Designing a minibinder for a Tistrella PqqD family protein

A protein surface built from strands, loops and helices poses a mixed chemical problem. Its oily side chains favor being covered, while its charges and exposed backbone give up water reluctantly unless a partner offers something in return. The surface here belongs to a PqqD family protein from Tistrella, and the partner is a 94-residue minibinder.

Target sequence: MSLIYRFTPDVLEVEVESEIMLLDYASGKYFGLTGAVSRLTAPLRDGATQDELVAHVTDYYDVTEADARADLARILAELQAAGLVVAAEA

Starting binder sequence: SGVDPKDAKELKAMLAQSEIDEKRLERAIKKLKEKYEKEGSDETLQKIEDHETVLAAVQYIIASIREILATGDPDLLRAFQEFFGIIGIYYGNR

The two are predicted to dock like this:
Amino acid sequence: MSLIYRFTPDVLEVEVESEIMLLDYASGKYFGLTGAVSRLTAPLRDGATQDELVAHVTDYYDVTEADARADLARILAELQAAGLVVAAEA
Amino acid sequence: SGVDPKDAKELKAMLAQSEIDEKRLERAIKKLKEKYEKEGSDETLQKIEDHETVLAAVQYIIASIREILATGDPDLLRAFQEFFGIIGIYYGNR
């Protein structure tokens, strides 16, 4: 079973000095994406599995696959709870 | 009623970060406006408008935090805490 994670289309994204700022028009919520999460915007815009996101992180950062996977599980849960990301089966 | 010291500490940290974000947005908008003056593309114009929209939101956040800290209004604090956050991970670069 592969879930595809994707940013919702109702979010305004702006890039500022390698970080992404999001404003969700529907809720009025504002979020700053920092560090490694700001680099995930492109794969999340296109839709990606957790495995693809892990690979993206380990290809760019000096981090183990296991640590990246644990961190991404937490971050995806936070993004979903904030209403910024949805997951659907492929 | 006053703001609890732990909440005040969080608000002051968020204020400092929001002021940094405001400066970053202002710099980004300046660069985009310079690019637009040279190229005139609709894509660059849309980026300027988007960045200005976010800048307005950041300025509202700054004003809101300052009002909360000045008044100690628990209803303002509660409303603010429901709508704003920062999400990130930091690793070493490759």

All structures and outcomes below are computed predictions, unverified by experiment. Each variant is built from and compared with the reference, meaning the best design so far, and substitutions always refer to the binder.

Variant 1. p.Ile89Leu + p.Arg94Gln changes two residues in the binder's C-terminal loop. Their original contacts are unknown, since the starting design cannot be placed reliably on the target. The pair is predicted to be neutral for binding and is not kept. Leu89 makes a backbone hydrogen bond with target Ala36 and rests against Ala36, Asp71 and Ile75, while Gln94 grazes target Tyr61. These contacts bring no evident advantage.

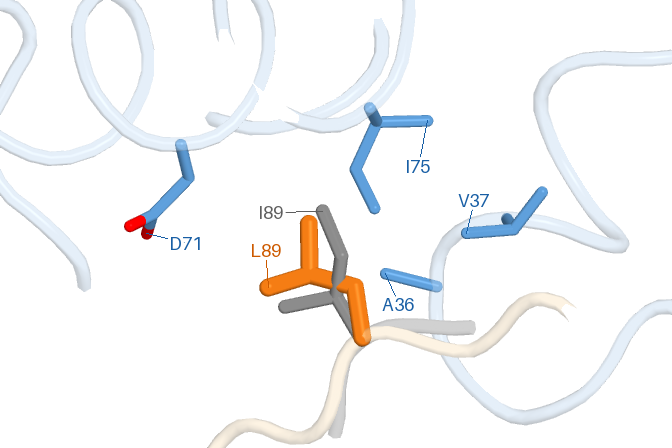
The p.Ile89Leu site, with the old side chain gray, the new one orange, and target Ala36, Val37, Asp71 and Ile75 blue. Throughout, dashed lines are the polar contacts of just the one model drawn; only those that persist from model to model count as bonds in the text.

Variant 2. p.Asp50Tyr replaces a small acid in helix 2, its contacts also unknown, with a large aromatic residue. I'd call it a predicted loser for binding. Neither design settles into a dependable position, so contacts cannot explain the decline.

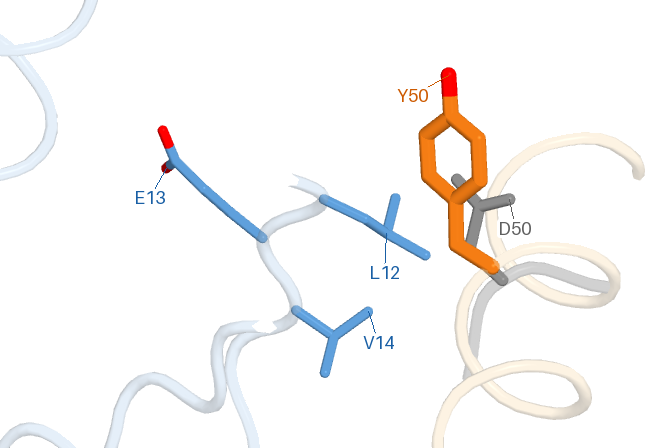
The p.Asp50Tyr site with target Leu12, Glu13 and Val14.

Variant 3. p.Phe84Ile trades a ring in helix 3, with no assigned partners, for a branched hydrophobic side chain. Against the target, this variant is expected to perform on par with the reference. Its placement remains uncertain, and the starting design stays.

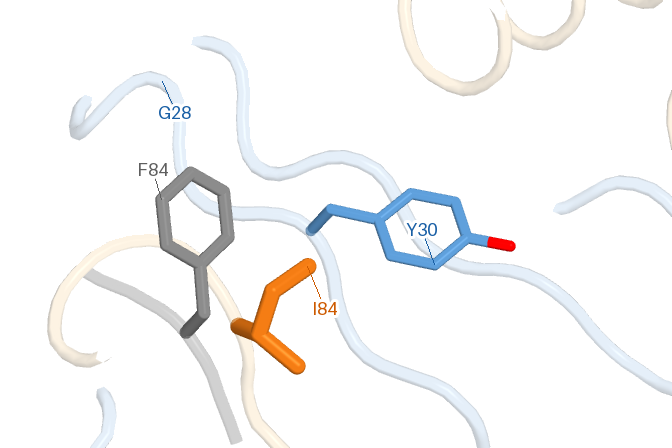
The p.Phe84Ile site with target Gly28 and Tyr30.

Variant 4. p.Thr53Glu puts a longer, acidic side chain in helix 2, where threonine has no reliably known contacts. Predicted affinity goes up, and this becomes the reference. The binder now has a defined position, with Glu53 against target Leu12 and Tyr25. Glutamate's extra reach may let its carbon stem meet those residues while its charge stays near water.

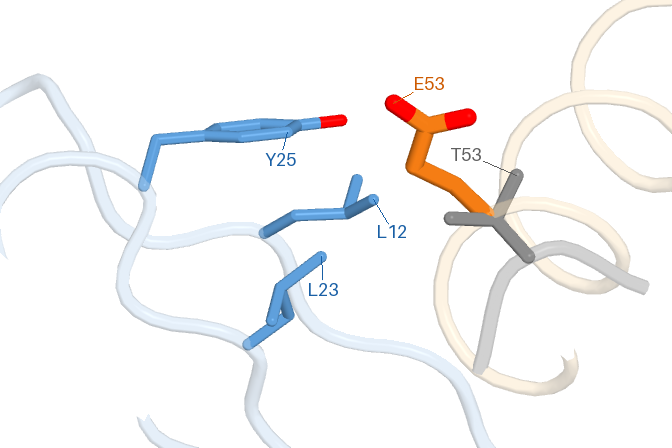
The p.Thr53Glu site with target Leu12, Leu23 and Tyr25.

Variant 5. Consider p.Ile87Leu, at a loop residue lying against target Phe31 and Leu79. Computed affinity is neither raised nor lowered, and the reference stays. Leu87 finds no lasting partner. Binder Glu53 loses target Leu12 but gains a hydrogen bond to Tyr25, and binder Tyr90 loses target Thr34. The isoleucine's contacts appear dispensable, or their loss is offset.

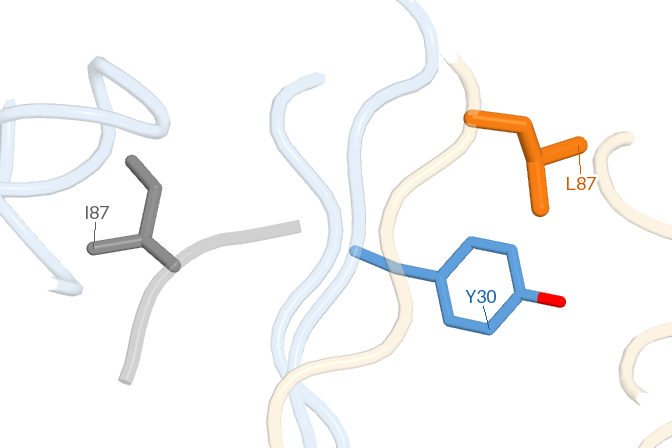
The p.Ile87Leu site with target Tyr30, the old binder overlaid on the new pose.

Variant 6. p.Asp21Trp removes a helix 1 acid that touches target Met21, hydrogen bonds to Tyr30 and sits near the like charge of Glu19. Applied to this binder, it is predicted to be neutral and is not kept. Trp21 hydrogen bonds to target Glu19 and covers Met21 and Gly32. Binder Phe83 and Gly85 gain backbone bonds with target Tyr30, and binder Glu53 bonds to target Tyr25. Fitting the bulky ring may cost as much as these changes return.

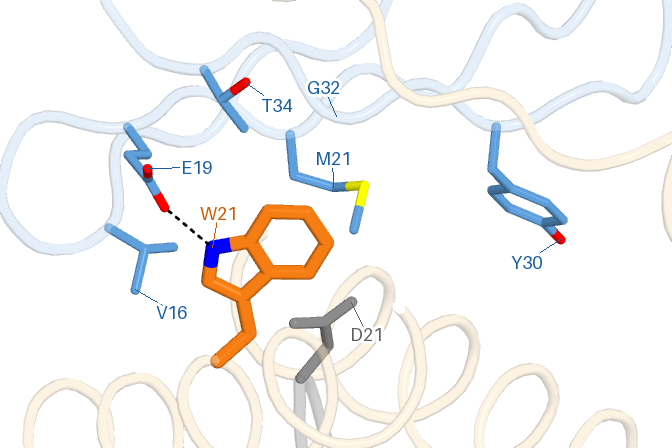
The p.Asp21Trp site with target Glu19, Met21, Tyr30 and Gly32.

Variant 7. p.Arg24Lys + p.Ile86Phe alters helix 1 and the terminal loop. Arg24 forms salt bridges with target Glu17 and Glu19 and a hydrogen bond to the Val16 backbone, while Ile86 has no steady partner. I'd call the pair a loser for predicted binding. Lys24 still touches target Val16 and Glu17 but makes none of those polar links, and binder His51 loses its bond to target Glu15. Phe86 meets target Tyr30 and Gly32. Losing arginine's many hydrogen bond donors is a plausible cause, though neither substitution is isolated.

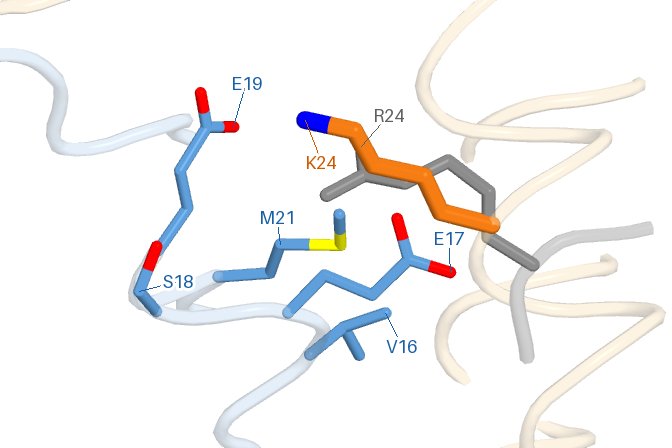
The p.Arg24Lys site with target Val16, Glu17 and Glu19.

Variant 8. p.Asp50Ile + p.Phe83Val changes an acid resting on target Leu12 and a helix 3 ring lying against target Gly28 and Lys29. This variant is predicted to perform far worse than the reference and can no longer be placed with confidence. The lost charge, the lost ring or both could be responsible.

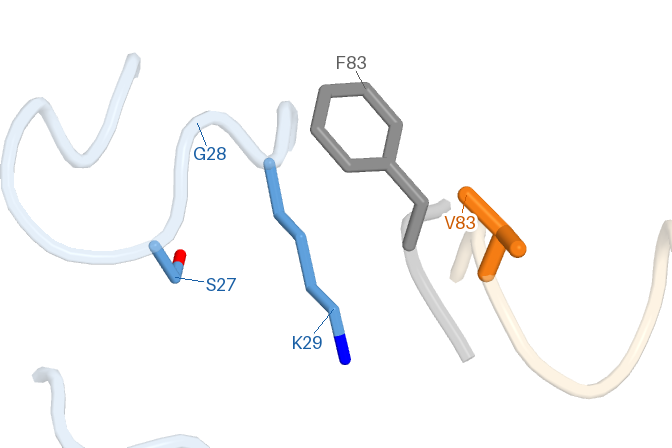
The p.Phe83Val site with target Ser27, Gly28 and Lys29.

Variant 9. p.Tyr91Phe removes the hydroxyl from a loop residue that touches target Ala36 and Asp71 and hydrogen bonds to the latter. Computed affinity rises, and the substitution is carried forward. The binder shifts, leaving Phe91 only brushing target Gly32 and Thr34. Binder Glu53 bonds to target Tyr25 and binder Ala57 meets target Leu23, while binder Ile87 leaves target Phe31. Releasing the tie to Asp71 may let helix 2 sit better.

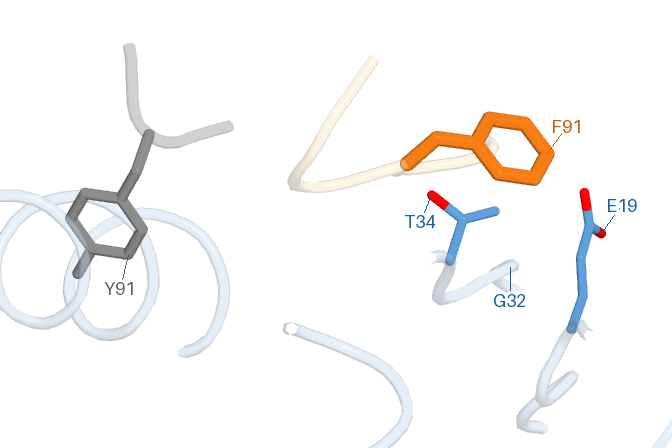
The p.Tyr91Phe site with target Glu19, Gly32 and Thr34, the old binder overlaid on the new pose.

Variant 10. Consider p.Gly88Phe + p.Phe91His, where Gly88 grazes target Tyr30 and Phe91 grazes target Gly32 and Thr34. Relative to the reference, modelled affinity is lowered. Phe88 scarcely reaches target Gly32, while His91 lies against target Val37, Asp71 and Ile75 and restores the Asp71 hydrogen bond. That bond may hold the loop unfavorably, as suspected for tyrosine, but losing glycine's flexibility could also matter.

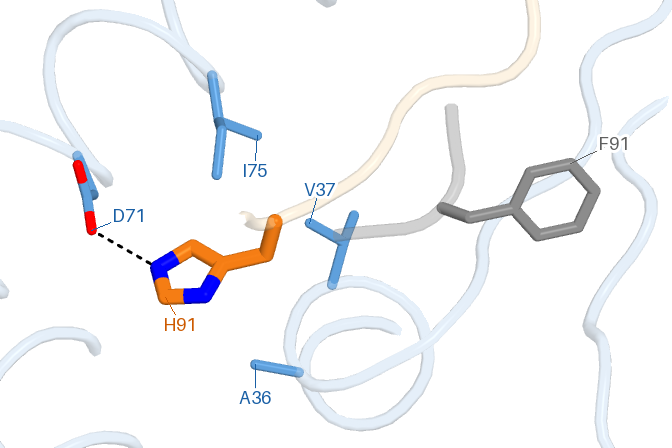
The p.Phe91His site with target Ala36, Val37, Asp71 and Ile75, the old binder overlaid on the new pose.

Variant 11. p.Leu25Tyr + p.Ile89Leu changes a helix 1 leucine nestled against target Val16 and Met21, and a loop isoleucine on target Phe31. The pair is predicted to be highly detrimental to binding, and no reliable placement remains. Tyrosine may be too large or polar for the leucine's spot, although the two effects cannot be separated.

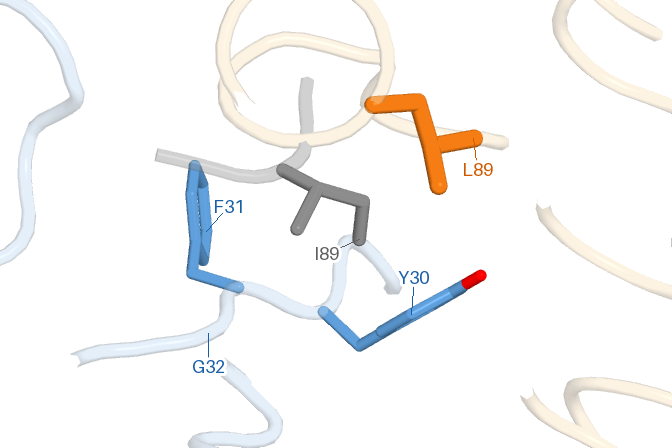
The p.Ile89Leu site with target Tyr30, Phe31 and Gly32, the variant overlaid on the earlier design's pose.

Variant 12. p.Asp50Ile, now alone, replaces the acid resting on target Leu12. I'd call it a heavy loser for predicted binding. Ile50 only skims target Leu12 and Val14, and added contacts by binder Arg24 and Ile87 do not compensate. Since tyrosine also fares worse here, the position seems to prefer a small polar or charged residue despite its oily neighbors.

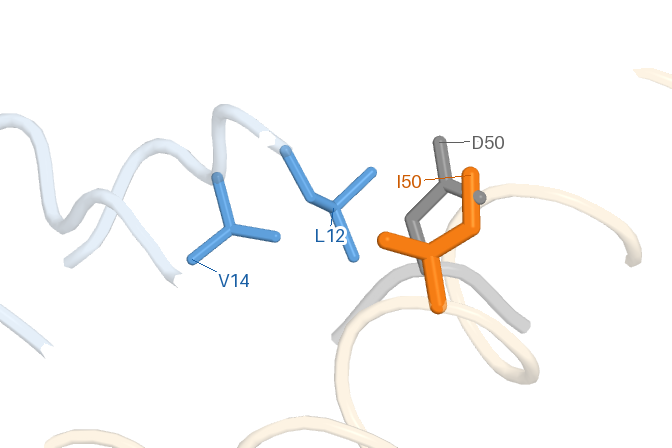
The p.Asp50Ile site with target Leu12 and Val14.

Variant 13. p.Ile87Ser + p.Ile89Gln makes two loop residues polar. Ile87 hardly reaches target Lys29, and Ile89 leans on target Phe31. This variant is expected to perform better than the reference and takes its place. Ser87 touches target Lys29 and hydrogen bonds to the Tyr30 backbone, while Gln89 pairs backbone to backbone with target Gly32. Binder Ile86 gains target Phe31 and Ala82, though binder Ile61 loses target Tyr30. Together, the substitutions probably help the loop align with the target strand.

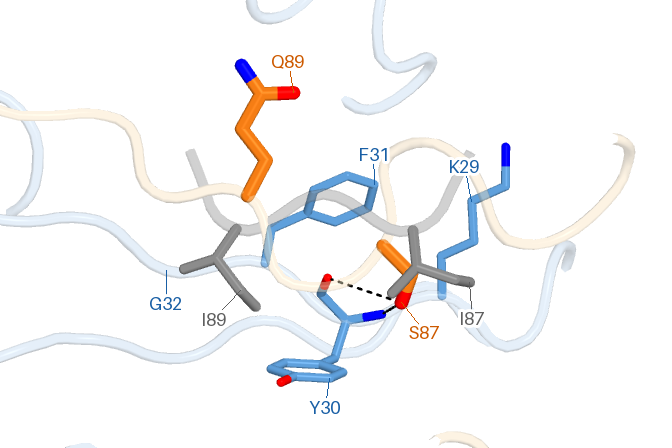
The p.Ile87Ser + p.Ile89Gln sites with target Lys29, Tyr30, Phe31 and Gly32.

Variant 14. p.Gly92Asp adds an acid where the loop lightly touches target Thr34 and Val37. Predicted affinity is flat, so glycine stays. Asp92 makes the same faint contacts, suggesting that its charge remains in water. Binder Glu53 loses its hold on target Tyr25 without an apparent penalty.

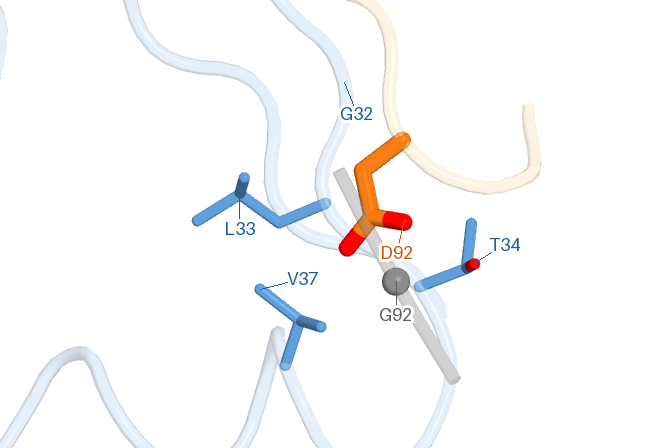
The p.Gly92Asp site with target Gly32, Leu33, Thr34 and Val37, the old binder overlaid on the new pose.

Variant 15. Consider p.Leu25Arg, which puts a long, positive side chain where leucine meets target Val16 and Met21. Modelled affinity is sharply lowered, and the binder's position becomes uncertain. Burying a charge against these nonpolar residues is likely to be costly.

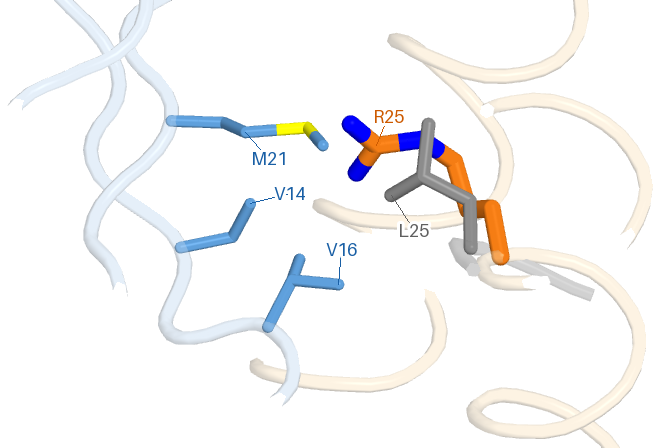
The p.Leu25Arg site with target Val14, Val16 and Met21, the variant overlaid on the earlier design's pose.

Variant 16. p.Leu25Lys brings a slimmer positive side chain to the same contact with target Val16 and Met21. It is predicted to be severely detrimental to binding, again with no trustworthy placement. Lysine, arginine and, less directly, tyrosine all suggest that this patch needs a nonpolar partner of about leucine's size.

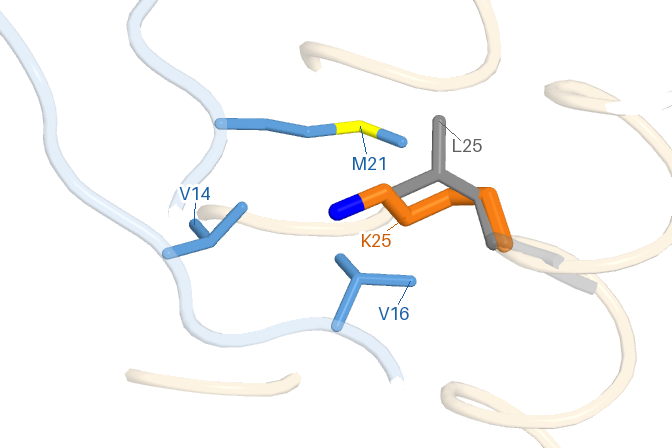
The p.Leu25Lys site with target Val14, Val16 and Met21, the variant overlaid on the earlier design's pose.

Variant 17. p.Tyr90Leu replaces a loop ring lying over target Gly32 and Thr34. I'd call it a predicted loser for binding. Leu90 touches the same two residues, so the partners alone do not explain the decline. A flat ring may cover the backbone around a glycine better than a branched chain can.

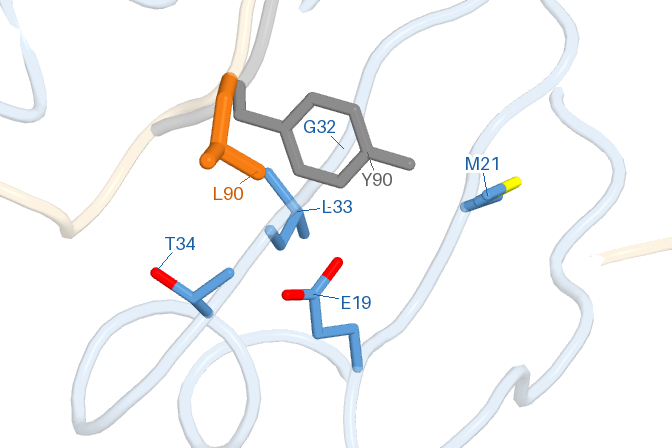
The p.Tyr90Leu site with target Glu19, Met21, Gly32, Leu33 and Thr34.

Variant 18. p.Ile86Gly removes a loop side chain that contacts target Lys29, Phe31 and Ala82. This variant is predicted to perform better than the reference and is kept. Gly86 merely brushes target Phe31, but the backbone of binder Gly85 gains a hydrogen bond to target Lys29, and binder Glu53 regains target Leu12. Glycine may allow a turn that larger residues hinder.

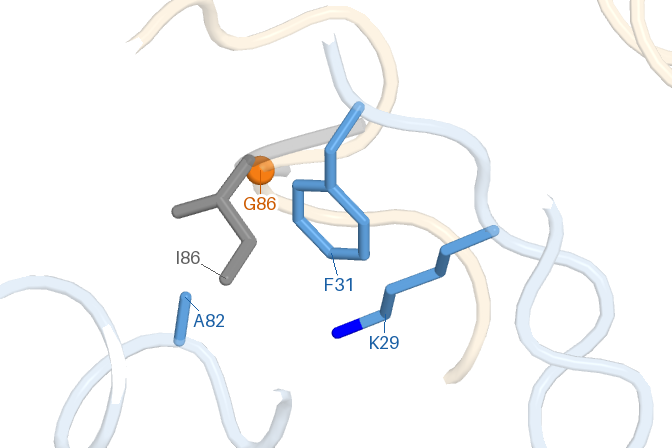
The p.Ile86Gly site with target Lys29, Phe31 and Ala82.

The best design overall carries p.Thr53Glu + p.Ile86Gly + p.Ile87Ser + p.Ile89Gln + p.Tyr91Phe. It ranks far above the start in predicted binding, and its interface is modelled with confidence.

Final binder sequence: SGVDPKDAKELKAMLAQSEIDEKRLERAIKKLKEKYEKEGSDETLQKIEDHEEVLAAVQYIIASIREILATGDPDLLRAFQEFFGGSGQYFGNR

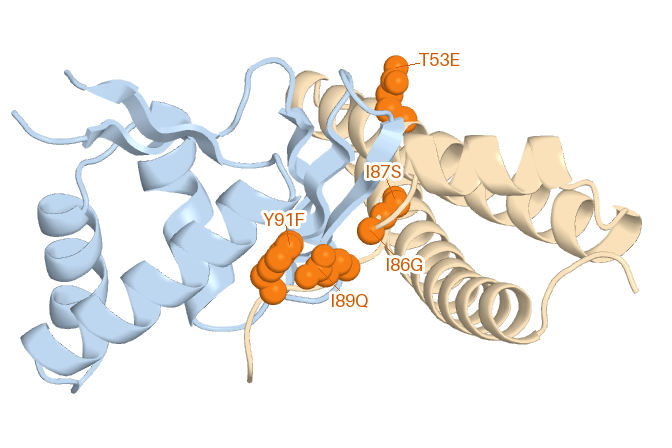
The final complex, with the target pale blue, the binder pale orange and side chains that differ from the start as orange spheres.

The predictions favor a binder that covers this target's nonpolar strand residues and meets the charges beside them. In helix 1, that means a medium-sized hydrophobic residue, Leu25, on target Val16 and Met21, with Arg24 and Arg27 pairing with target Glu19 and Glu17. In helix 2, it means a small acid, Asp50, beside target Leu12 and a longer one, Glu53, reaching target Tyr25. Binder Val54, Ala57, Val58 and Ile61 add nonpolar cover over target Val14, Met21, Leu23 and Tyr30, though no variant tests them.

In the terminal loop, the predictions favor flexible or polar residues followed by two rings. The binder's stretch from Gly85 to Gln89 hydrogen bonds to target Lys29, Tyr30 and Gly32, largely through its backbone. Tyr90 covers target Gly32 and Thr34, and Phe91, in the final model, settles among target Phe31, Leu33, Glu78, Leu79 and Ala82.

The predictions argue against a positive charge at binder position 25, a larger hydrophobic residue at 50 and leucine at 90, and more tentatively against lysine at 24 or a polar ring at 91. They favor hydrophobic side chains where these fit, and a loop free enough to follow the target's backbone.